# Editing a minibinder against G10 protein

The target is the eukaryotic G10 protein: MVKQFTNVPIPQGWDQIKDELEKYNEMMREAENSSTKGKKKNEYLWPIYRINHLRSRFIYTKYYLDKEISRDLYEYCLDHGYADKDLIAKWKKQGYEYLCCINCISTSNTNYGTTCICRVPRDQLQDDGEDIECINCGCNGCST

The starting binder is: QYFSKEELLQTIRGYLIQLRDLIRELKRASGGDRASTIRLIRIVIRLIKQFTYLFTRAVIEEIEANQ

In silico complex, binder last:
Amino acid sequence: MVKQFTNVPIPQGWDQIKDELEKYNEMMREAENSSTKGKKKNEYLWPIYRINHLRSRFIYTKYYLDKEISRDLYEYCLDHGYADKDLIAKWKKQGYEYLCCINCISTSNTNYGTTCICRVPRDQLQDDGEDIECINCGCNGCST
Amino acid sequence: QYFSKEELLQTIRGYLIQLRDLIRELKRASGGDRASTIRLIRIVIRLIKQFTYLFTRAVIEEIEANQ
């Protein structure tokens, strides 16, 4: 469902971020439309979670860290789905500053009663020369 | 430290069950579905290795703390 963009006041500063956001939105459309042939459900959702993280981190960084966009523009992005409000809210909490996606902290996501590797601080993991991957979202671990 | 020995053991058990299910799926898989299943098996084996390491460390730390 596409919101009617042309009739909504666009906050000042949109031109500064629109190209990057349109890039992420195109990546998202491609991931959502890509073939699922030969892939497990986990795998075809992983790009969607990763793109959601990337675009949300872009907006989070611009607003909270770089202070380059206004509150009105930030809220516009959240309201129009250019960033994930729930994920950004988690990033503001101690221990979750780099959380990859909400799925990695939800116990209802797993049929096997397992703890996600993303909840283990990286410095506690054994360094055996191989990257780990999260089976829930496909990241390489995100906890500190 | 964040997870009890019991939570770590439950996670290892859960991944072993998931690995069993993936191995069963591999027997029926062909083409890209087979490659996908093998990838997931490798990921789960690495997760088992990591959680086993964490469990072992937790046991050692408990033993040392009781001295």
């Amino acid at each position: 469902m596409v919101k009617q963009f042309t009739n909504v006041p666009i906050p000042q500063g949109w031109d500064q971020i629109k190209d990057e956001l349109e890039k992420y939105n195109e990546m998202m459309r491609e991931a959502e439309n890509s073939s699922t042939k030969g892939k497990k459900k986990n795998e075809y959702l992983w790009p969607i979670y990763r793109i959601n993280h990337l675009r949300s981190r872009f907006i989070y960084t611009k607003y909270y860290l770089d202070k380059e966009i206004s509150r009105d523009l930030y809220e516009y992005c959240l309201d129009h789905g250019y960033a994930d409000k729930d994920l950004i809210a988690k990033w503001k909490k101690q221990g979750y500053e780099y959380l990859c996606c909400i799925n990695c902290i939800s116990t209802s996501n797993t049929n096997y009663g397992t703890t996600c590797i993303c909840r283990v601080p990286r410095d506690q993991l054994q360094d055996d020369g191989e990257d780990i991957e999260c089976i829930n979202c496909g990241c390489n671990g995100c906890s500190t | 430290q964040y997870f009890s020995k019991e939570e770590l053991l439950q996670t290892i058990r859960g991944y072993l069950i998931q690995l069993r299910d993936l191995i069963r799926e591999l027997k029926r898989a062909s083409g890209g579905d087979r490659a996908s299943t093998i990838r997931l098996i490798r990921i789960v084996i690495r997760l088992i290795k990591q959680f086993t390491y964490l469990f072992t460390r937790a046991v050692i730390e408990e033993i040392e703390a009781n001295q």

Every structure and binding effect described here is a computational prediction, not a measurement.

## Step 1: Gln18Trp and Leu47Asn

Binder Gln18, in helix 1, rests on target Tyr112, and binder Leu47, in helix 2, on target Ile117 and Ile135. What happens if one grows and the other turns polar?

Predicted affinity rises, and this design becomes the incumbent, the base for further edits. Trp18 spreads across target Asn111, Tyr112, Ile135 and Asn136, while Asn47 hydrogen-bonds to the backbone of target Glu133. Either the broader packing or the new bond could be responsible.

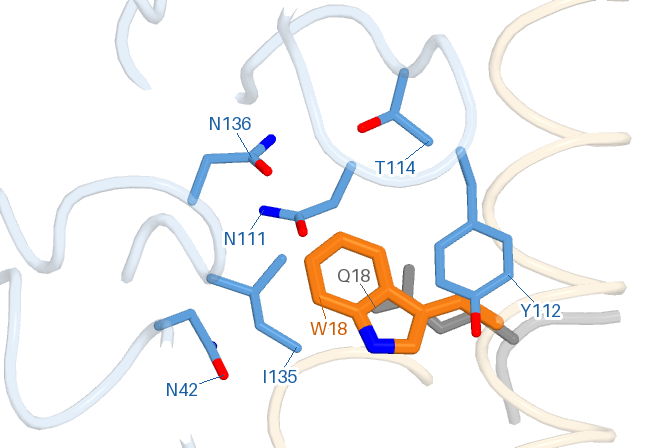
Gln18Trp, with the old side chain gray, the new one orange, and target residues including Tyr112 and Ile135 blue. The close-ups each come from a single predicted structure, whose polar contacts are dashed; the text goes by what most predictions agree on, which may be fewer bonds.

## Step 2: Gln1Asn and Arg46Lys

Binder Gln1 only grazes the target, but binder Arg46 forms salt bridges with target Asp128 and Glu130. Do conservative swaps matter here?

They are predicted to be tolerated, and the incumbent stays. Lys46 keeps the Glu130 bridge, which may be enough beside this acidic loop.

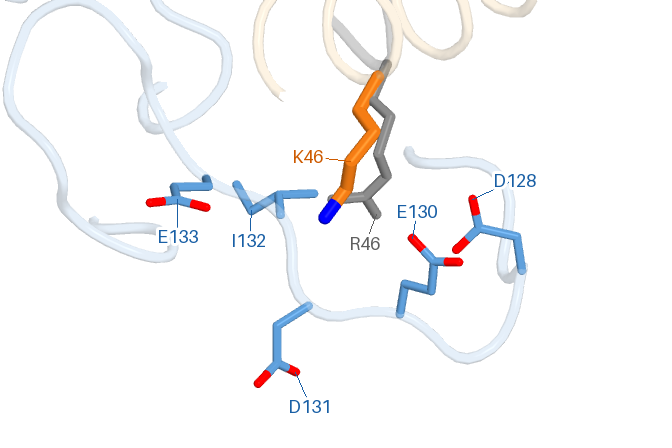
Arg46Lys beside target Asp128 and Glu130.

## Step 3: Phe3Trp and Phe51Tyr

Both binder phenylalanines lie against target Thr115 and Val120. Would larger rings serve better?

The variant is inferior by the score. Trp3 adds target Thr114 and Tyr51 bonds to the target backbone, but binder Thr11 loses its hydrogen bonds to Thr115, perhaps outweighing those gains.

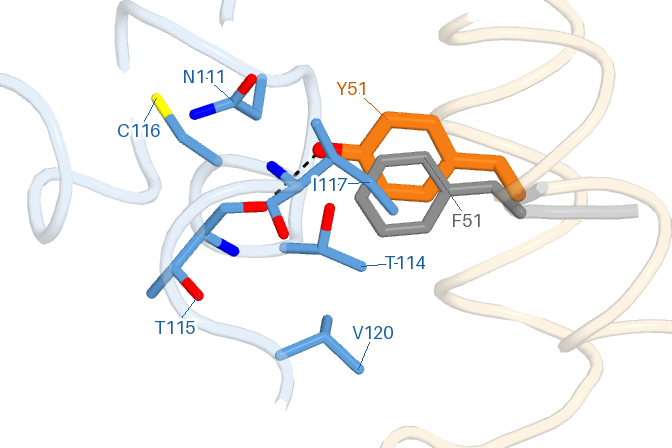
Phe51Tyr beside target Thr115, Ile117 and Val120.

## Step 4: Thr11Tyr and Trp18Asp

Binder Thr11 bonds to both the backbone and side chain of target Thr115, while Trp18 covers the patch around target Tyr112. Can the aromatic bulk move from position 18 to 11?

The move is predicted to destabilize the complex. Tyr11 packs without threonine's bonds, and Asp18 holds only a bond to target Asn111. Both losses plausibly contribute.

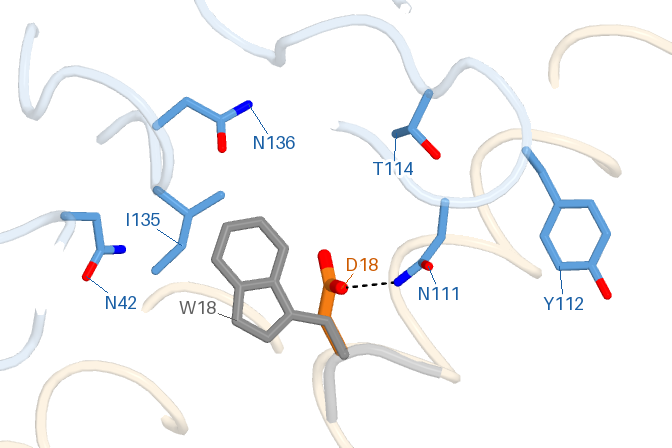
Trp18Asp beside target Asn111 and Tyr112.

## Step 5: Thr11Tyr and Tyr15Ser

Binder Thr11 and Tyr15 both bond to the backbone of target Thr115. What if the large and small side chains trade places?

Predicted affinity falls. Both new residues bond to target Thr114 instead, apparently a poor substitute.

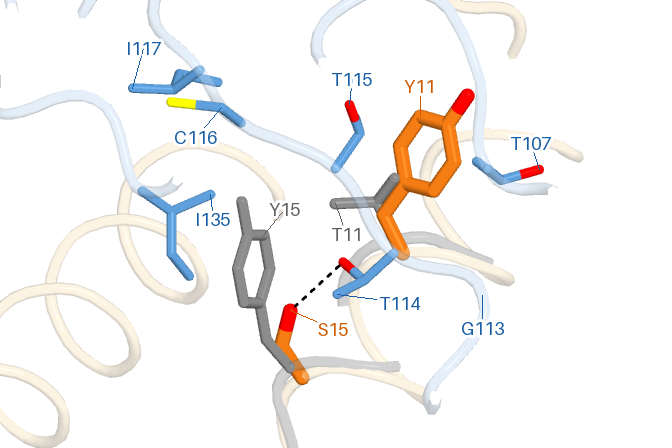
Thr11Tyr and Tyr15Ser beside target Thr114 and Thr115.

## Step 6: Leu54His and Arg57Ser

Binder Leu54 touches target Val120 and Gln124, and binder Arg57 bonds to the Gln124 backbone. How do histidine and serine fare?

The pair is predicted to be damaging. His54 keeps the packing and bonds to Gln124, but Ser57 makes no lasting contact. Serine may be too short, or histidine too polar beside valine.

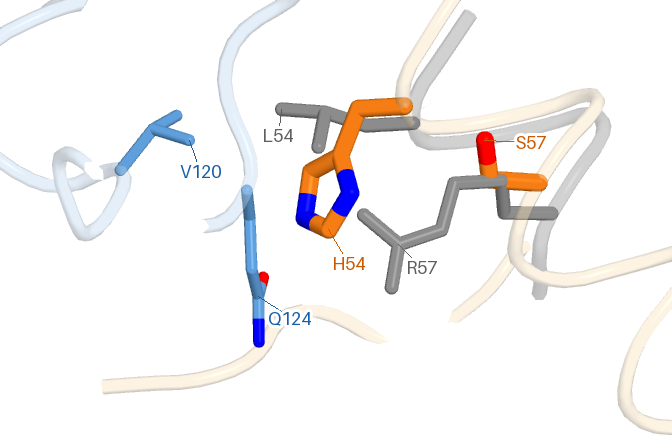
Leu54His and Arg57Ser beside target Val120 and Gln124.

## Step 7: Gln50Leu and Tyr53Asn

Binder Gln50 bonds to the backbone of target Gln126, and binder Tyr53 leans on the same residue. Are they replaceable?

By the model, this variant is less likely to bind. Leu50 touches target Ile117 and Asp127 but has no polar group to offer, and Asn53 hardly reaches Gln126. Releasing that residue is the likely cost.

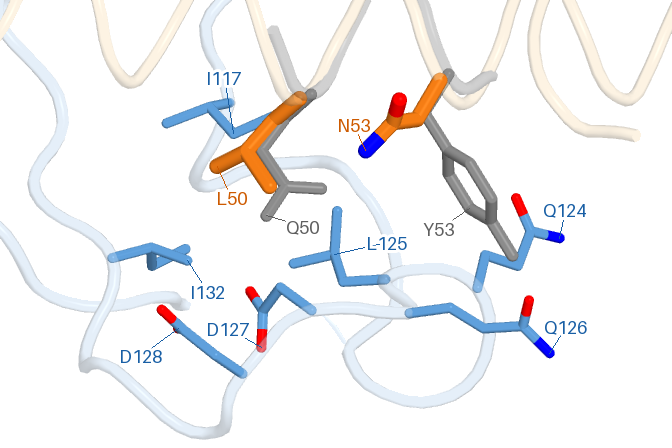
Gln50Leu and Tyr53Asn beside target Ile117, Gln126 and Asp127.

## Step 8: Thr11Val and Arg46Asn

Binder Thr11 bonds to target Thr115, and Arg46 pairs with the target's acidic loop. What follows from removing the hydroxyl and the charge?

Predicted affinity drops. Val11 still touches Thr115 but makes no hydrogen bonds, and Asn46 merely brushes the loop. Polar contacts seem to matter at one or both sites.

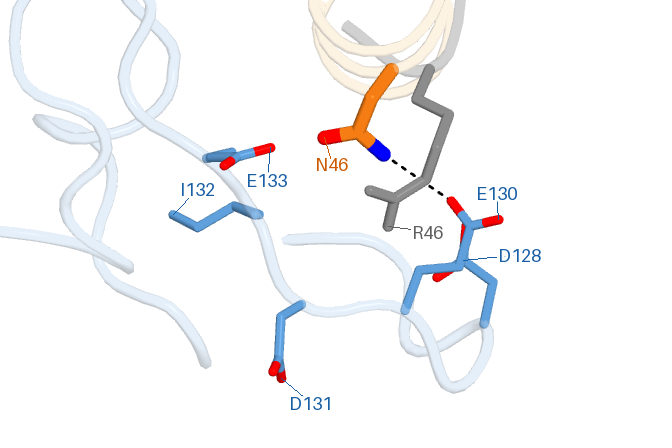
Arg46Asn beside target Asp128 and Glu130.

## Step 9: Gly32Gln and Asp33Lys

Binder Gly32 skims target Gly38, and binder Asp33 pairs with target Lys40. What does a charge reversal do here?

The score is essentially unchanged, so the incumbent remains. Gln32 makes little contact, and Lys33 rests on Gly38 close to the like-charged Lys40. The original salt bridge probably contributes little.

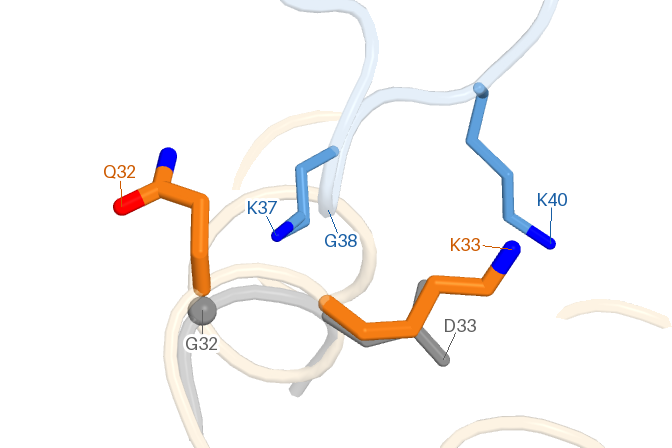
Gly32Gln and Asp33Lys beside target Lys37, Gly38 and Lys40.

## Step 10: Asp33Tyr and Arg57Ser

Binder Asp33 and Arg57 hold target Lys40 and Gln124 from opposite ends of helix 2. What if both change together?

Predicted affinity falls steeply. The binder can no longer be placed reliably on the target, so contacts cannot explain the loss.

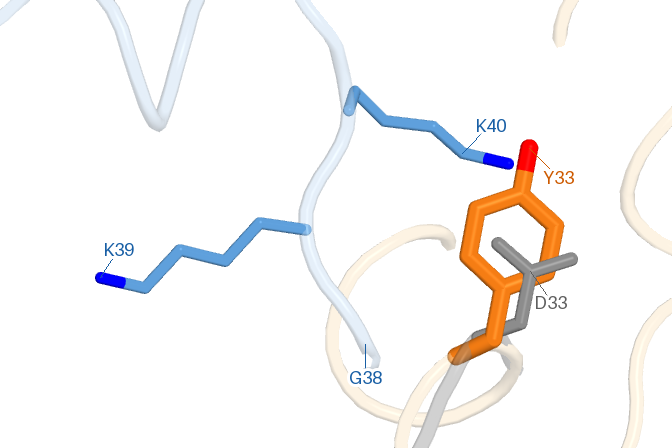
Asp33Tyr, laid onto the incumbent's pose, beside target Gly38, Lys39 and Lys40.

## Step 11: Gln1Asn and Leu40Glu

Binder Gln1 is peripheral, while binder Leu40 sits against target Lys40, Trp46 and Ile135. Can an acid take the leucine's place?

The edits are predicted to stabilize the complex, and both are carried forward. Asn1 remains peripheral. Glu40 bonds to the backbone of target Asn42 and Glu43, which may outweigh its closeness to Glu43's negative charge. Binder Glu25 also switches from target Lys40 to Lys41.

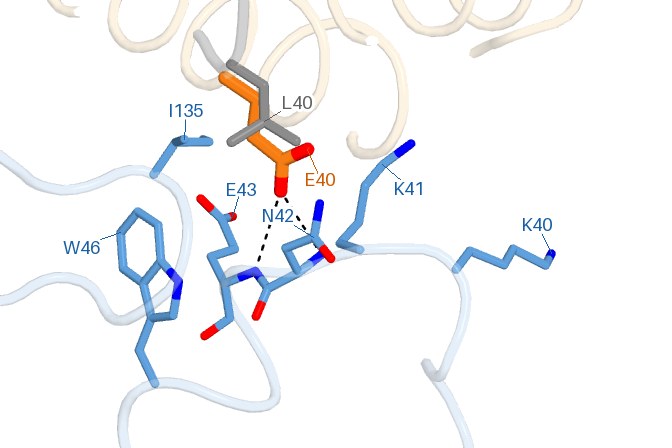
Leu40Glu beside target Asn42, Glu43 and Trp46.

## Step 12: Asp21Leu and Glu40Asp

Binder Asp21 bonds to target Tyr112, and Glu40 to the target backbone. Will a leucine and a shorter acid do as well?

By the score, the result is inferior. Leu21 only packs against Tyr112. Asp40 stays near target Glu43 without the backbone bonds, presumably keeping the repulsion and losing the compensation.

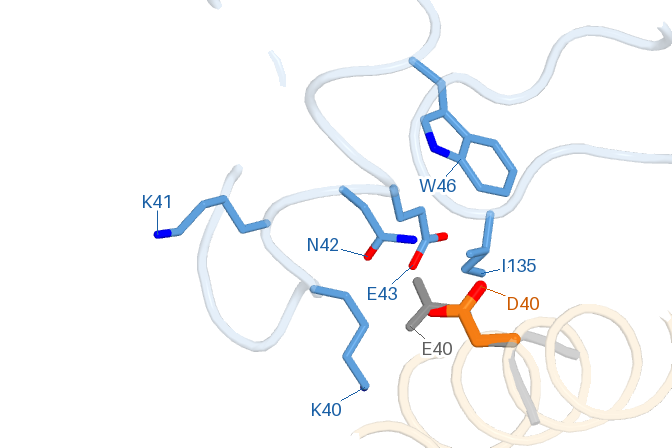
Glu40Asp beside target Asn42 and Glu43.

## Step 13: Phe3Tyr and Val44Leu

Binder Phe3 contacts target Thr115 and Val120, and binder Val44 contacts target Ile135. What comes of enlarging each a little?

The change is predicted to be advantageous, giving a new incumbent. Both residues keep their partners, and Tyr3 adds a bond to the backbone of target Cys116. Neighbouring binder Tyr2 engages target Arg119 and Gln124. A better anchored loop may explain the gain, though Leu44 could share the credit.

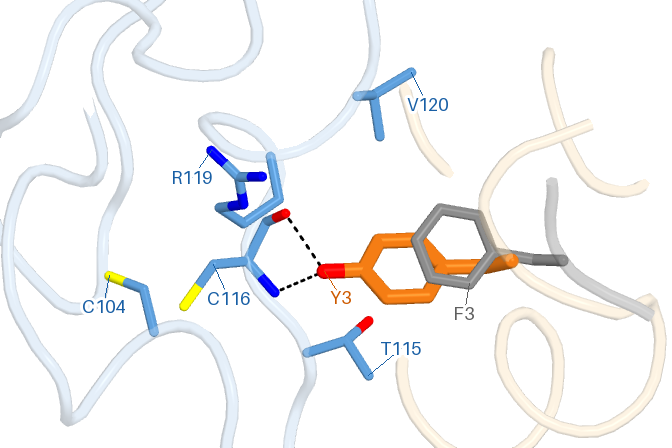
Phe3Tyr beside target Thr115, Cys116 and Val120.

## Step 14: Trp18Asp and Ile43Trp

Binder Trp18 spans the target's Tyr112 patch, and binder Ile43 meets target Trp46, Glu133 and Ile135. Can the tryptophan move to the other helix?

This is predicted to destabilize the complex severely. Asp18 retains only Tyr112, Trp43 bonds to the Glu133 backbone but leaves Trp46, and the binder shifts position. Lost packing and misplaced bulk are both plausible causes.

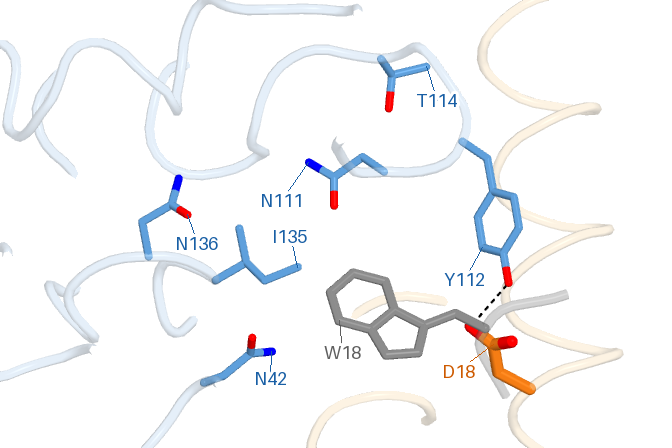
Trp18Asp beside target Tyr112, Ile135 and Asn136.

## Step 15: Asn47Ser and Tyr53Trp

Binder Asn47 now bonds to the backbone of target Glu133 and Ile135, while binder Tyr53 lies on target Gln126. What if the first shrinks and the second grows?

The design is far less likely to bind, by the model. Trp53 keeps its partner, whereas Ser47 loses the backbone bonds. That makes serine the likelier culprit, though it is not tested alone.

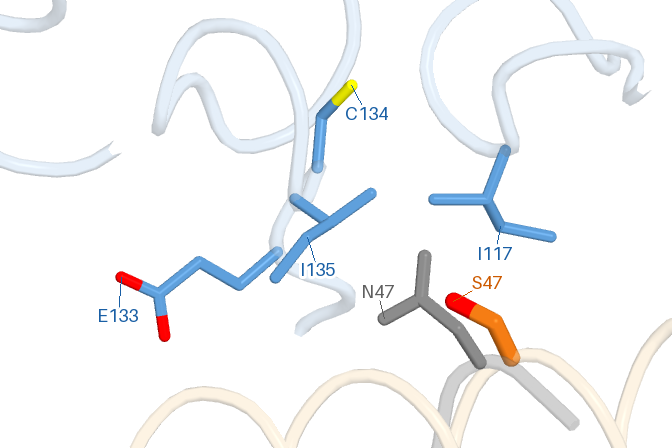
Asn47Ser beside target Glu133 and Ile135.

## Step 16: Thr11Ile and Trp18Met

Binder Thr11 bonds to target Thr115, and Trp18 touches target Asn42, Asn111, Tyr112, Ile135 and Asn136. Would plain hydrophobic side chains suffice?

Predicted affinity falls sharply. Ile11 touches Thr115 without bonding, and Met18 keeps only Tyr112 and Ile135. Hydrophobic contact alone seems a poor match for this partly polar surface.

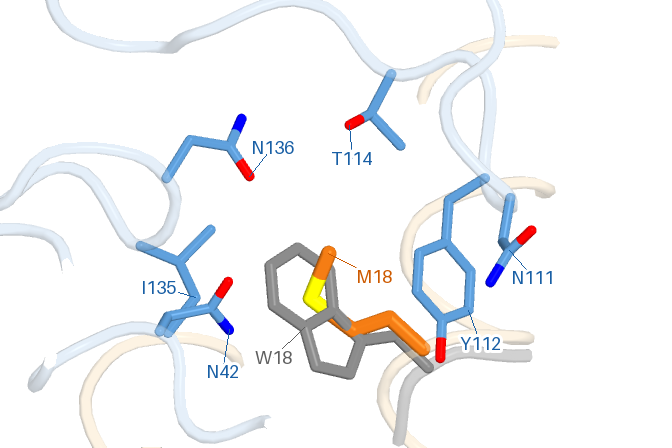
Trp18Met beside target Asn111, Tyr112 and Ile135.

## Step 17: Thr11Leu and Glu40Tyr

Binder Thr11 and Glu40 bond to the target backbone at Thr115 and Glu43, respectively. How do bulkier residues compare?

They are predicted to be highly damaging. Tyr40 packs widely, reaching target Trp46 and Ile135, and bonds to target Asn42, while Leu11 touches target Thr114 and Thr115. The added packing apparently cannot replace the lost backbone bonds.

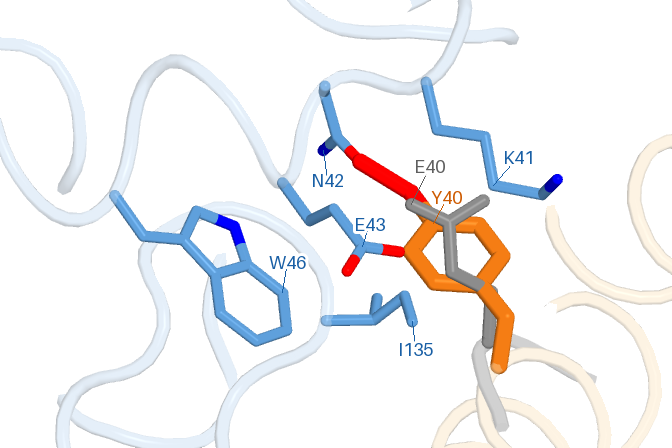
Glu40Tyr beside target Asn42, Glu43 and Trp46.

## Step 18: Trp18Glu and Arg57Lys

Binder Trp18 covers the target's Tyr112 patch, and Arg57 bonds to the backbone of target Gln124. What do glutamate and lysine make of these sites?

Predicted affinity holds about level, and the incumbent stands. Lys57 preserves the backbone bond. Glu18 rests on Tyr112 and bonds to target Asn42 and Asn111, suggesting that a long enough polar side chain can stand in for the ring.

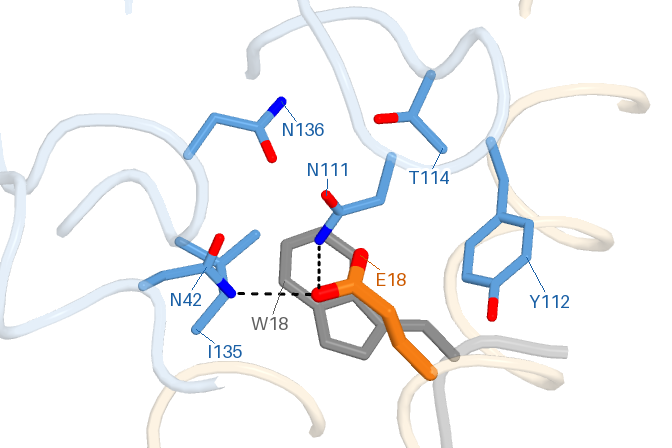
Trp18Glu beside target Asn42, Asn111 and Tyr112.

## What the predictions favor

The best design comes from step 13 and is far superior to the start by the score. It carries Gln1Asn, Phe3Tyr, Gln18Trp, Leu40Glu, Val44Leu and Leu47Asn.

Its sequence is: NYYSKEELLQTIRGYLIWLRDLIRELKRASGGDRASTIREIRILIRNIKQFTYLFTRAVIEEIEANQ

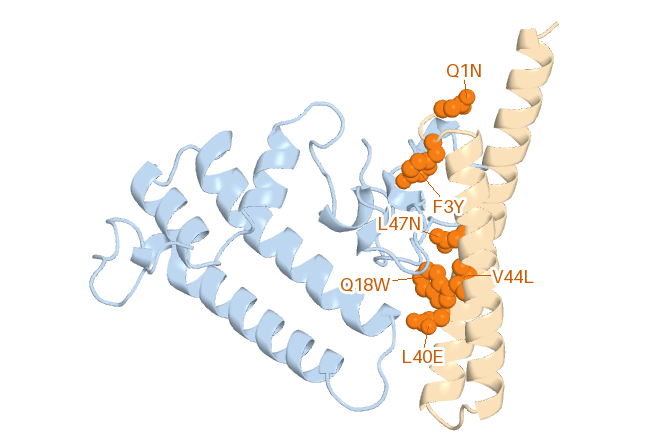
The final complex, with the target pale blue, the binder pale orange and side chains that differ from the start as orange spheres.

Because the edits come in pairs, preferences at single positions are inferences. Above all, the predictions favor binder side chains that hydrogen-bond to the target's backbone: Tyr3 to Cys116, Thr11 and Tyr15 to Thr115, Glu40 to Glu43, Asn47 to Glu133 and Ile135, and Gln50 to Gln126.

Around these, they favor aliphatic packing, with binder Ile43 and Leu44 on target Ile135 and binder Leu54 on target Val120. Binder position 18 suits tryptophan and tolerates glutamate, both of which reach target Tyr112 and the nearby asparagines. Binder positions 46 and 57 accept either arginine or lysine.

The predictions disfavor replacing binder Thr11 with a hydrophobic or aromatic residue, putting aspartate at 18 or 40, asparagine at 46, or serine at 15, 47 or 57. Extra bulk is best avoided wherever it costs a bond to the target's backbone.